Client: The target is a DUF3806 domain-containing protein from Planctomycetia: MTANPFLHIRSAKLRILPGEDDELVNEGMYGKACAQYLQTSLAGRGYSVPFVVCEDWGWWVDVKGLDFTCGIGVYGIQIDDSGDLDLCVTVLTPKGKKWSWTKLRSIDTSAEVDKLHETIRSIFEDDVDVTIVCESPDFPLE

The starting design is a 66-residue minibinder: MTLEEFRELSREKRIAKHRRVVREAEEAGVPTPLARLMASEEHDALIDMMYDIVVKYFYRRWLARQ

Structure prediction before any mutation:
Amino acid sequence: MTANPFLHIRSAKLRILPGEDDELVNEGMYGKACAQYLQTSLAGRGYSVPFVVCEDWGWWVDVKGLDFTCGIGVYGIQIDDSGDLDLCVTVLTPKGKKWSWTKLRSIDTSAEVDKLHETIRSIFEDDVDVTIVCESPDFPLE
Amino acid sequence: MTLEEFRELSREKRIAKHRRVVREAEEAGVPTPLARLMASEEHDALIDMMYDIVVKYFYRRWLARQ
């Protein structure tokens, strides 16, 4: 199983949301606006994205309709006092073969994971209000 | 608090928040798929694997805020 690349982005429209601080598992690990943006945008691209939820390290964007558990991780760290964030986005499901208890056989996640990553990248690329800072094999935020 | 203690506390807080979200949704009569995600060992494995990659950055930021 191979870890997926991280997309480091910035956008003034994907700031800390009112009330978000009270929803966090761990203080200072934001990303709700970006998670909701992906929920709406991926639905517009034909994905089923029934909910988002706060996790230990950020926000999970749930993707249904695939033969495996699939989620997108969103992490956001404040750049300054403005509420603007450095955001990191990755498909959490690794690429490769895995055992499926539902199908009682190995399945390969690679094609669907690659497609989801490229769709996320194109969502950001197509939006003039979103800047892709980099795509990195390693976690890009400090 | 050690990194290992921080990780376990974070996991406990996540589980508690997820249970509250499901309970509130059920009380409001609004179906949520989160209950099935919480029961998913595959979801837990993904969270733990990703946490292993990034945990030192989260812990470092948490320490800076103490």

Where do they meet?

Consultant: Binder helix 1 lies by target V25, N26, E55 and D56, helix 2 covers target F51 and V53, and helix 3 runs across target T69, W60, L92, W57 and F139. All structures and outcomes here are computed, and none is confirmed by experiment.

Client: The first binder mutation is R14E. What happens without arginine's salt bridges to target E55 and D56?

Consultant: The design ranks about the same. Glutamate sits near both acids and hydrogen-bonds to D56's backbone, so the bridges seem dispensable here.

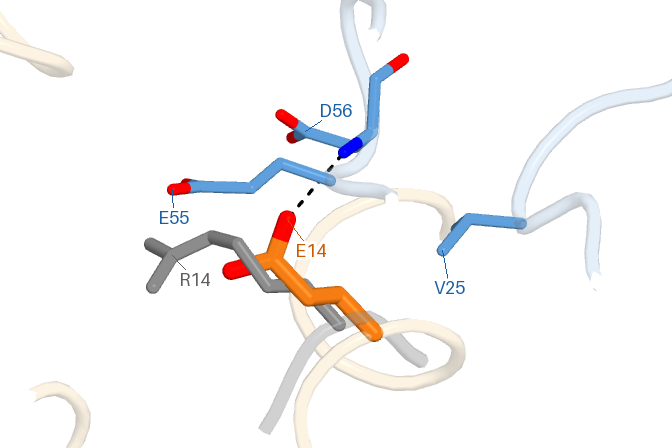
R14E beside target V25, E55 and D56, with the old side chain gray, the new orange and target residues blue. The close-ups each come from a single predicted structure, whose polar contacts are dashed; the discussion ignores those that don't recur across predictions.

Client: E42N replaces a glutamate that hydrogen-bonds to target T69 and pairs with target K98.

Consultant: It is predicted to bind far worse, with no reliable placement. Glutamate's reach or charge probably matters.

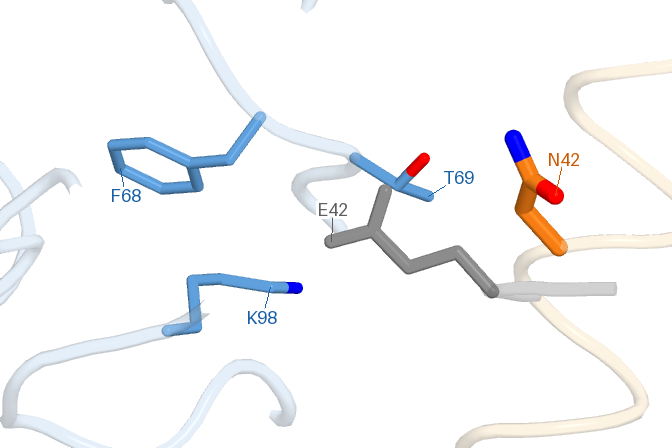
E42N overlaid on the earlier pose, near target T69 and K98.

Client: And F6Q+R61W? Binder F6 grazes target N26 and M29, while R61 touches target I77.

Consultant: The pair ranks far lower. Its position on the target is uncertain, and neither mutation can be blamed alone.

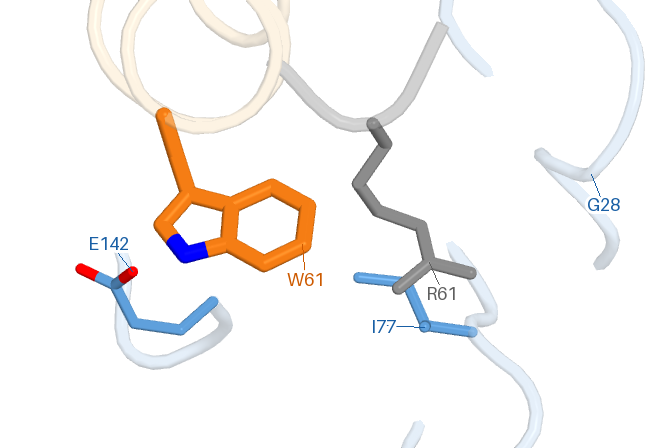
R61W overlaid on the earlier pose, near target G28, I77 and E142.

Client: F6G+S10R changes that phenylalanine and a serine that hydrogen-bonds to target N26.

Consultant: Predicted binding is far worse, and no dependable arrangement emerges. Glycine may loosen helix 1, or arginine may crowd the target's loop.

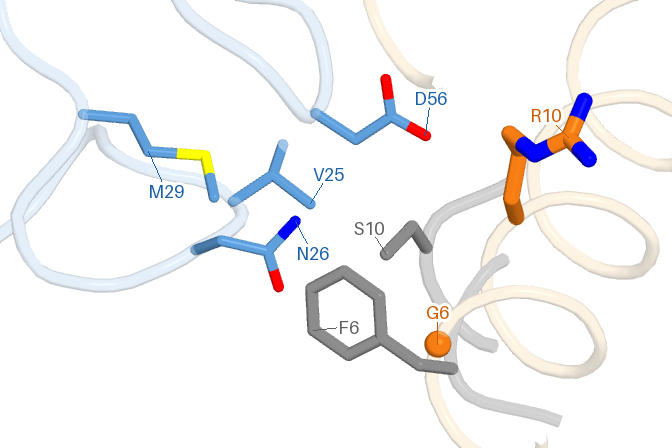
F6G+S10R with target V25, N26, M29 and D56.

Client: What about L46P? The leucine nestles among target W60, T69 and L92 through P94.

Consultant: It ranks far lower, without a trustworthy pose. Proline lacks a backbone amide hydrogen and probably distorts helix 3.

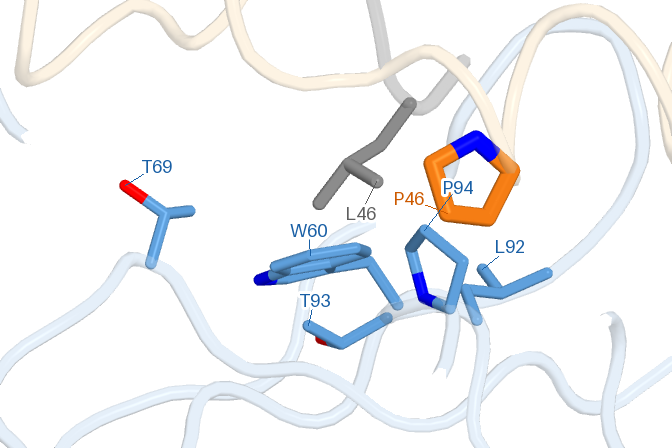
L46P with target W60, T69, L92 and P94.

Client: In L37I+Y57L, the old leucine touches target F51, and the tyrosine target F139 and E142.

Consultant: The ranking is essentially unchanged. Both replacements keep those partners, suggesting that binder position 57 needs no aromatic ring.

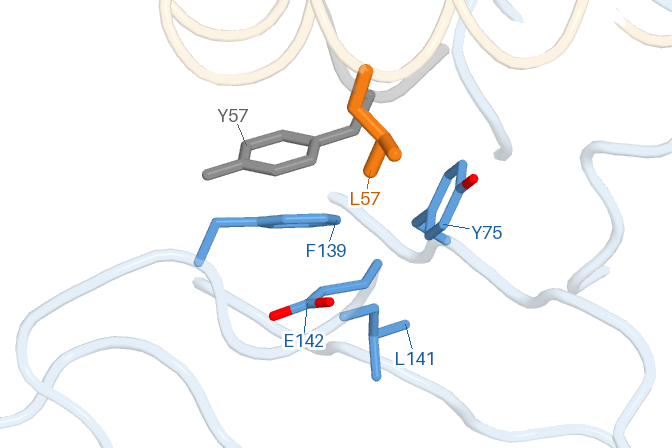
Y57L with target Y75, F139 and E142.

Client: M49V alters a helix 3 residue with no lasting target contact.

Consultant: This round is a tie. Valine finds no regular partner either.

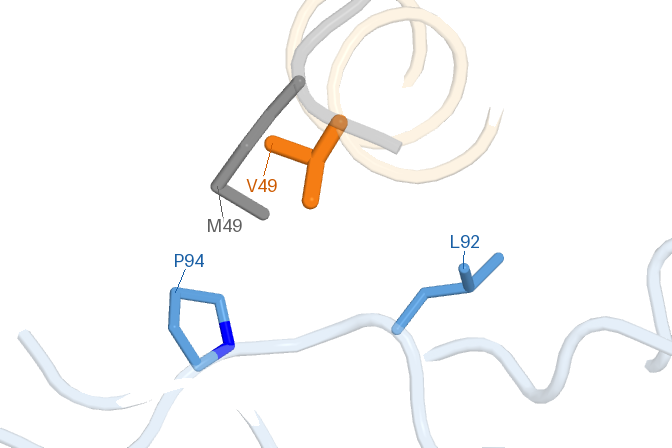
M49V near target L92 and P94.

Client: How does E42Y+H43T fare? Binder E42 holds target T69 and K98, while H43 hydrogen-bonds to target E55 and touches W60.

Consultant: It ranks far below the start, which remains the running best. No pose is convincing, plausibly because neighboring polar anchors are lost together.

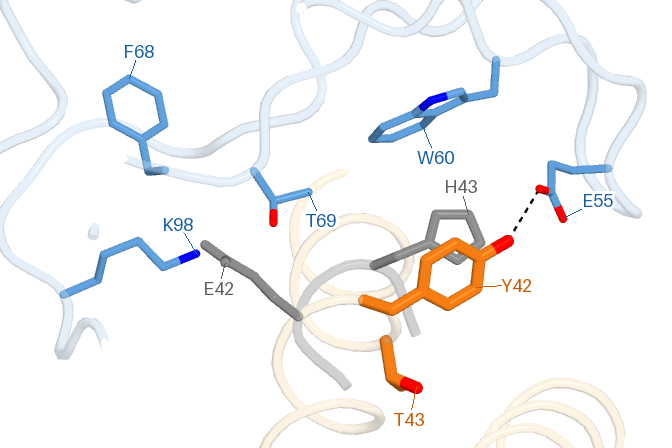
E42Y+H43T with target E55, W60, T69 and K98.

Client: I47Q replaces an isoleucine lying against target E55 and W57.

Consultant: It is predicted to bind far better and becomes the running best. Glutamine keeps touching target E55, reaches W60 and hydrogen-bonds to W57, while binder H18 gains a hydrogen bond to target E55. An amide seems to suit this partly polar patch.

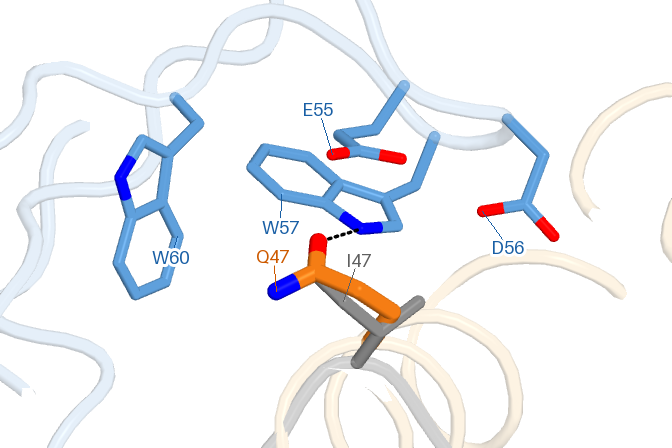
I47Q with target E55, W57 and W60.

Client: Next is F58M. In the running best, this phenylalanine contacts only target M29.

Consultant: The variant ranks far higher and is carried forward. Methionine touches target N26, M29 and W57, and binder V54 gains target Y75. A flexible chain probably fits here more easily than a rigid ring.

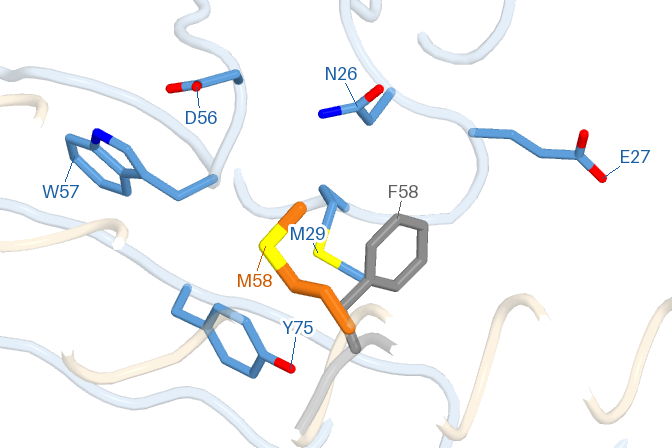
F58M with target N26, M29, W57 and Y75.

Client: R14T+R65N removes two arginines, the first bridging to target D56, the second touching target E27.

Consultant: That ranks far lower. Threonine hydrogen-bonds to D56, while asparagine only brushes E27. Since R14E is tolerated in the starting design, losing R65 may be the cost, but nothing isolates it.

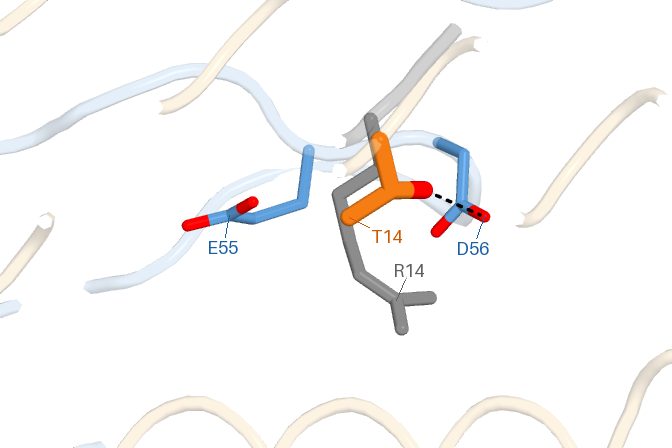
R14T with target E55 and D56.

Client: And H18R+A45Y? The histidine hydrogen-bonds to target E55, and the alanine has no regular target partner.

Consultant: The pair is predicted to bind worse. Neither new residue holds a target contact, so the lost histidine bond is a plausible cause.

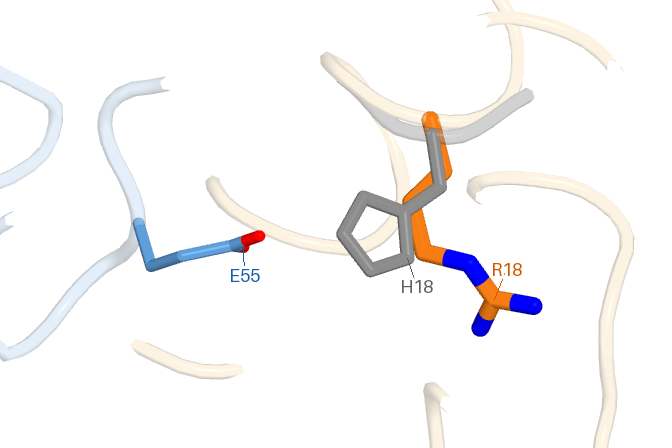
H18R near target E55.

Client: L37A+Y57N shrinks a leucine touching target F51 and W60, and a tyrosine touching target F139 and E142.

Consultant: It ranks higher, and both mutations stay. Alanine retains target F51, while asparagine keeps target F139 and hydrogen-bonds to Y75 and the E142 backbone. Those bonds may help, though the smaller residue at 37 could too.

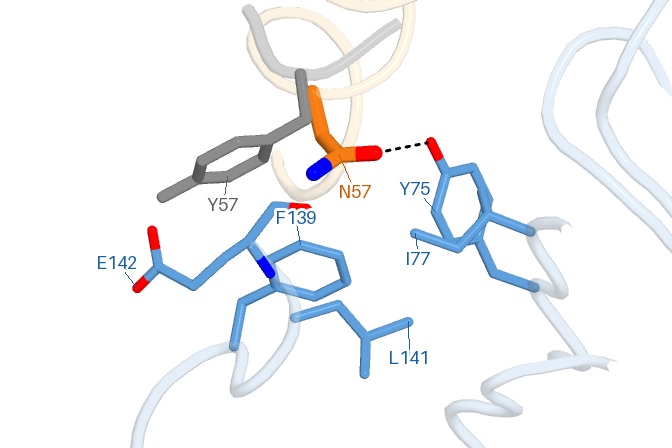
Y57N with target Y75, F139 and E142.

Client: What of E42F+L46F? The glutamate engages target T69 and K98, and the leucine target W60 and T69.

Consultant: It falls far lower in the ranking, with no credible placement. Two rings may overcrowd this spot, besides removing glutamate's polar contacts.

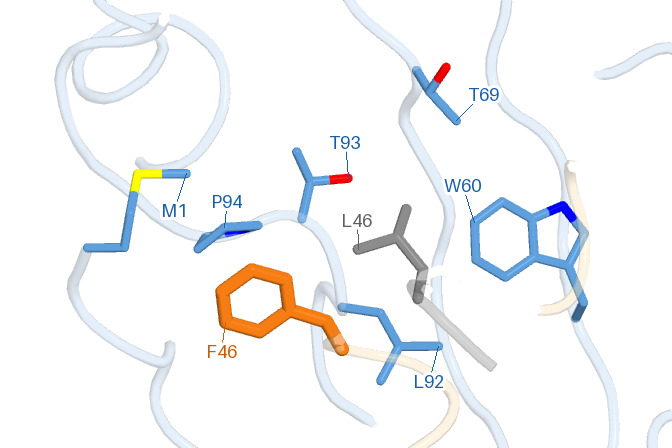
L46F with target W60, T69, L92 and P94.

Client: P31M+Y51L changes a loop proline without a stable target contact and a tyrosine resting against target D56 and W57.

Consultant: This is predicted to bind better and becomes the running best. Leucine keeps the same partners and methionine gains none, so the contacts don't explain it.

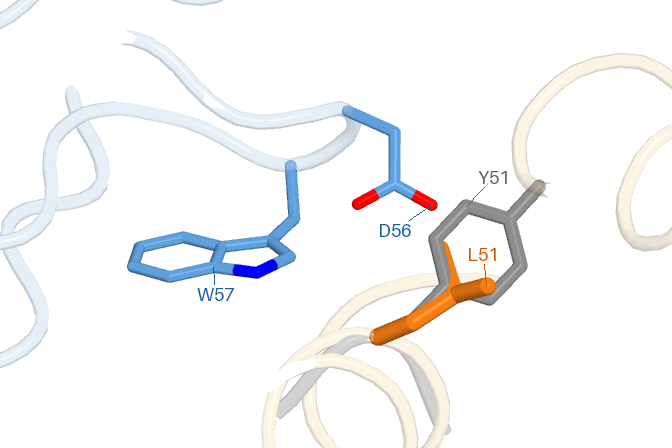
Y51L with target D56 and W57.

Client: Q47V+N57H swaps the amides that hydrogen-bond to target W57, Y75 and E142.

Consultant: It ranks about level and is not kept. Valine bonds to target W57 through its backbone, while histidine bonds to target Y75 and E142 and reaches I77 and L141. Both may be tolerated, or one may offset the other.

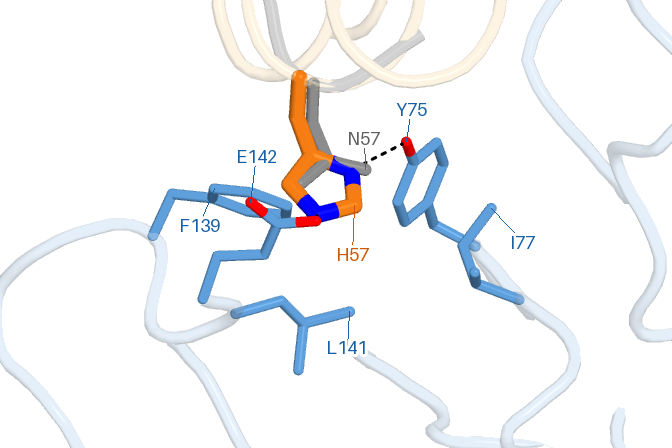
N57H with target Y75, I77, L141 and E142.

Client: And K13H+I53W? The lysine meets target V25 and N26, and the isoleucine target F6 and F139.

Consultant: Predicted binding is much the same, so the running best stands. Histidine keeps the hydrogen bond to target N26. Tryptophan trades target F139 for A3 and L92, perhaps an even exchange.

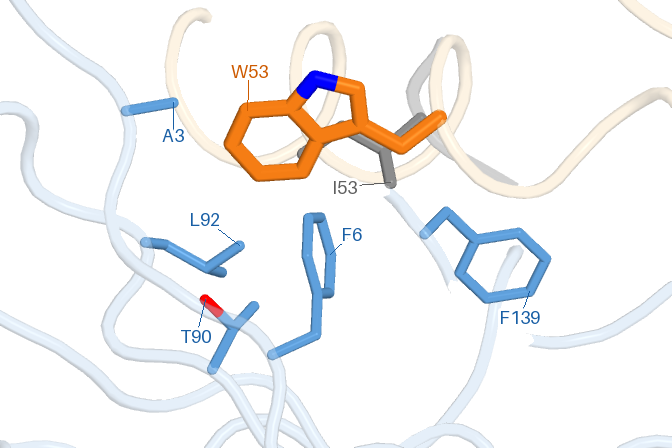
I53W with target A3, F6, L92 and F139.

Client: Which design ranks highest overall?

Consultant: The one carrying P31M+L37A+I47Q+Y51L+Y57N+F58M, which has a confidently modelled interface and is predicted to bind far better than the start: MTLEEFRELSREKRIAKHRRVVREAEEAGVMTPLARAMASEEHDALQDMMLDIVVKNMYRRWLARQ

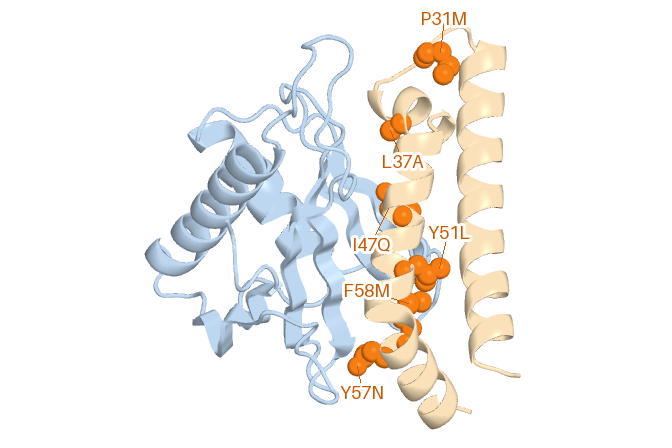
The final complex, target pale blue and binder pale orange, with side chains that differ from the start as orange spheres.

Client: So what does this target want from a binder?

Consultant: The predictions favor an interface carried mainly by helix 3. The clearest gains come from glutamine at 47, hydrogen-bonding to target W57, and flexible methionine at 58, among target M29, W57 and Y75. A hydrogen-bonding residue at 57, alanine at 37, leucine at 51 and methionine at 31 are supported only as parts of pairs.

They also favor keeping glutamate at 42 by target T69 and leucine at 46 against target W60 and L92. Less certainly, they favor histidines at 18 and 43 facing target E55, and arginine at 65 by target E27. Binder positions 13, 49 and 53 appear more forgiving. The changes to avoid are replacing E42, putting proline at 46 and, on evidence from pairs alone, placing aromatic rings at 42 and 46 or replacing binder F6 along with S10 or R61.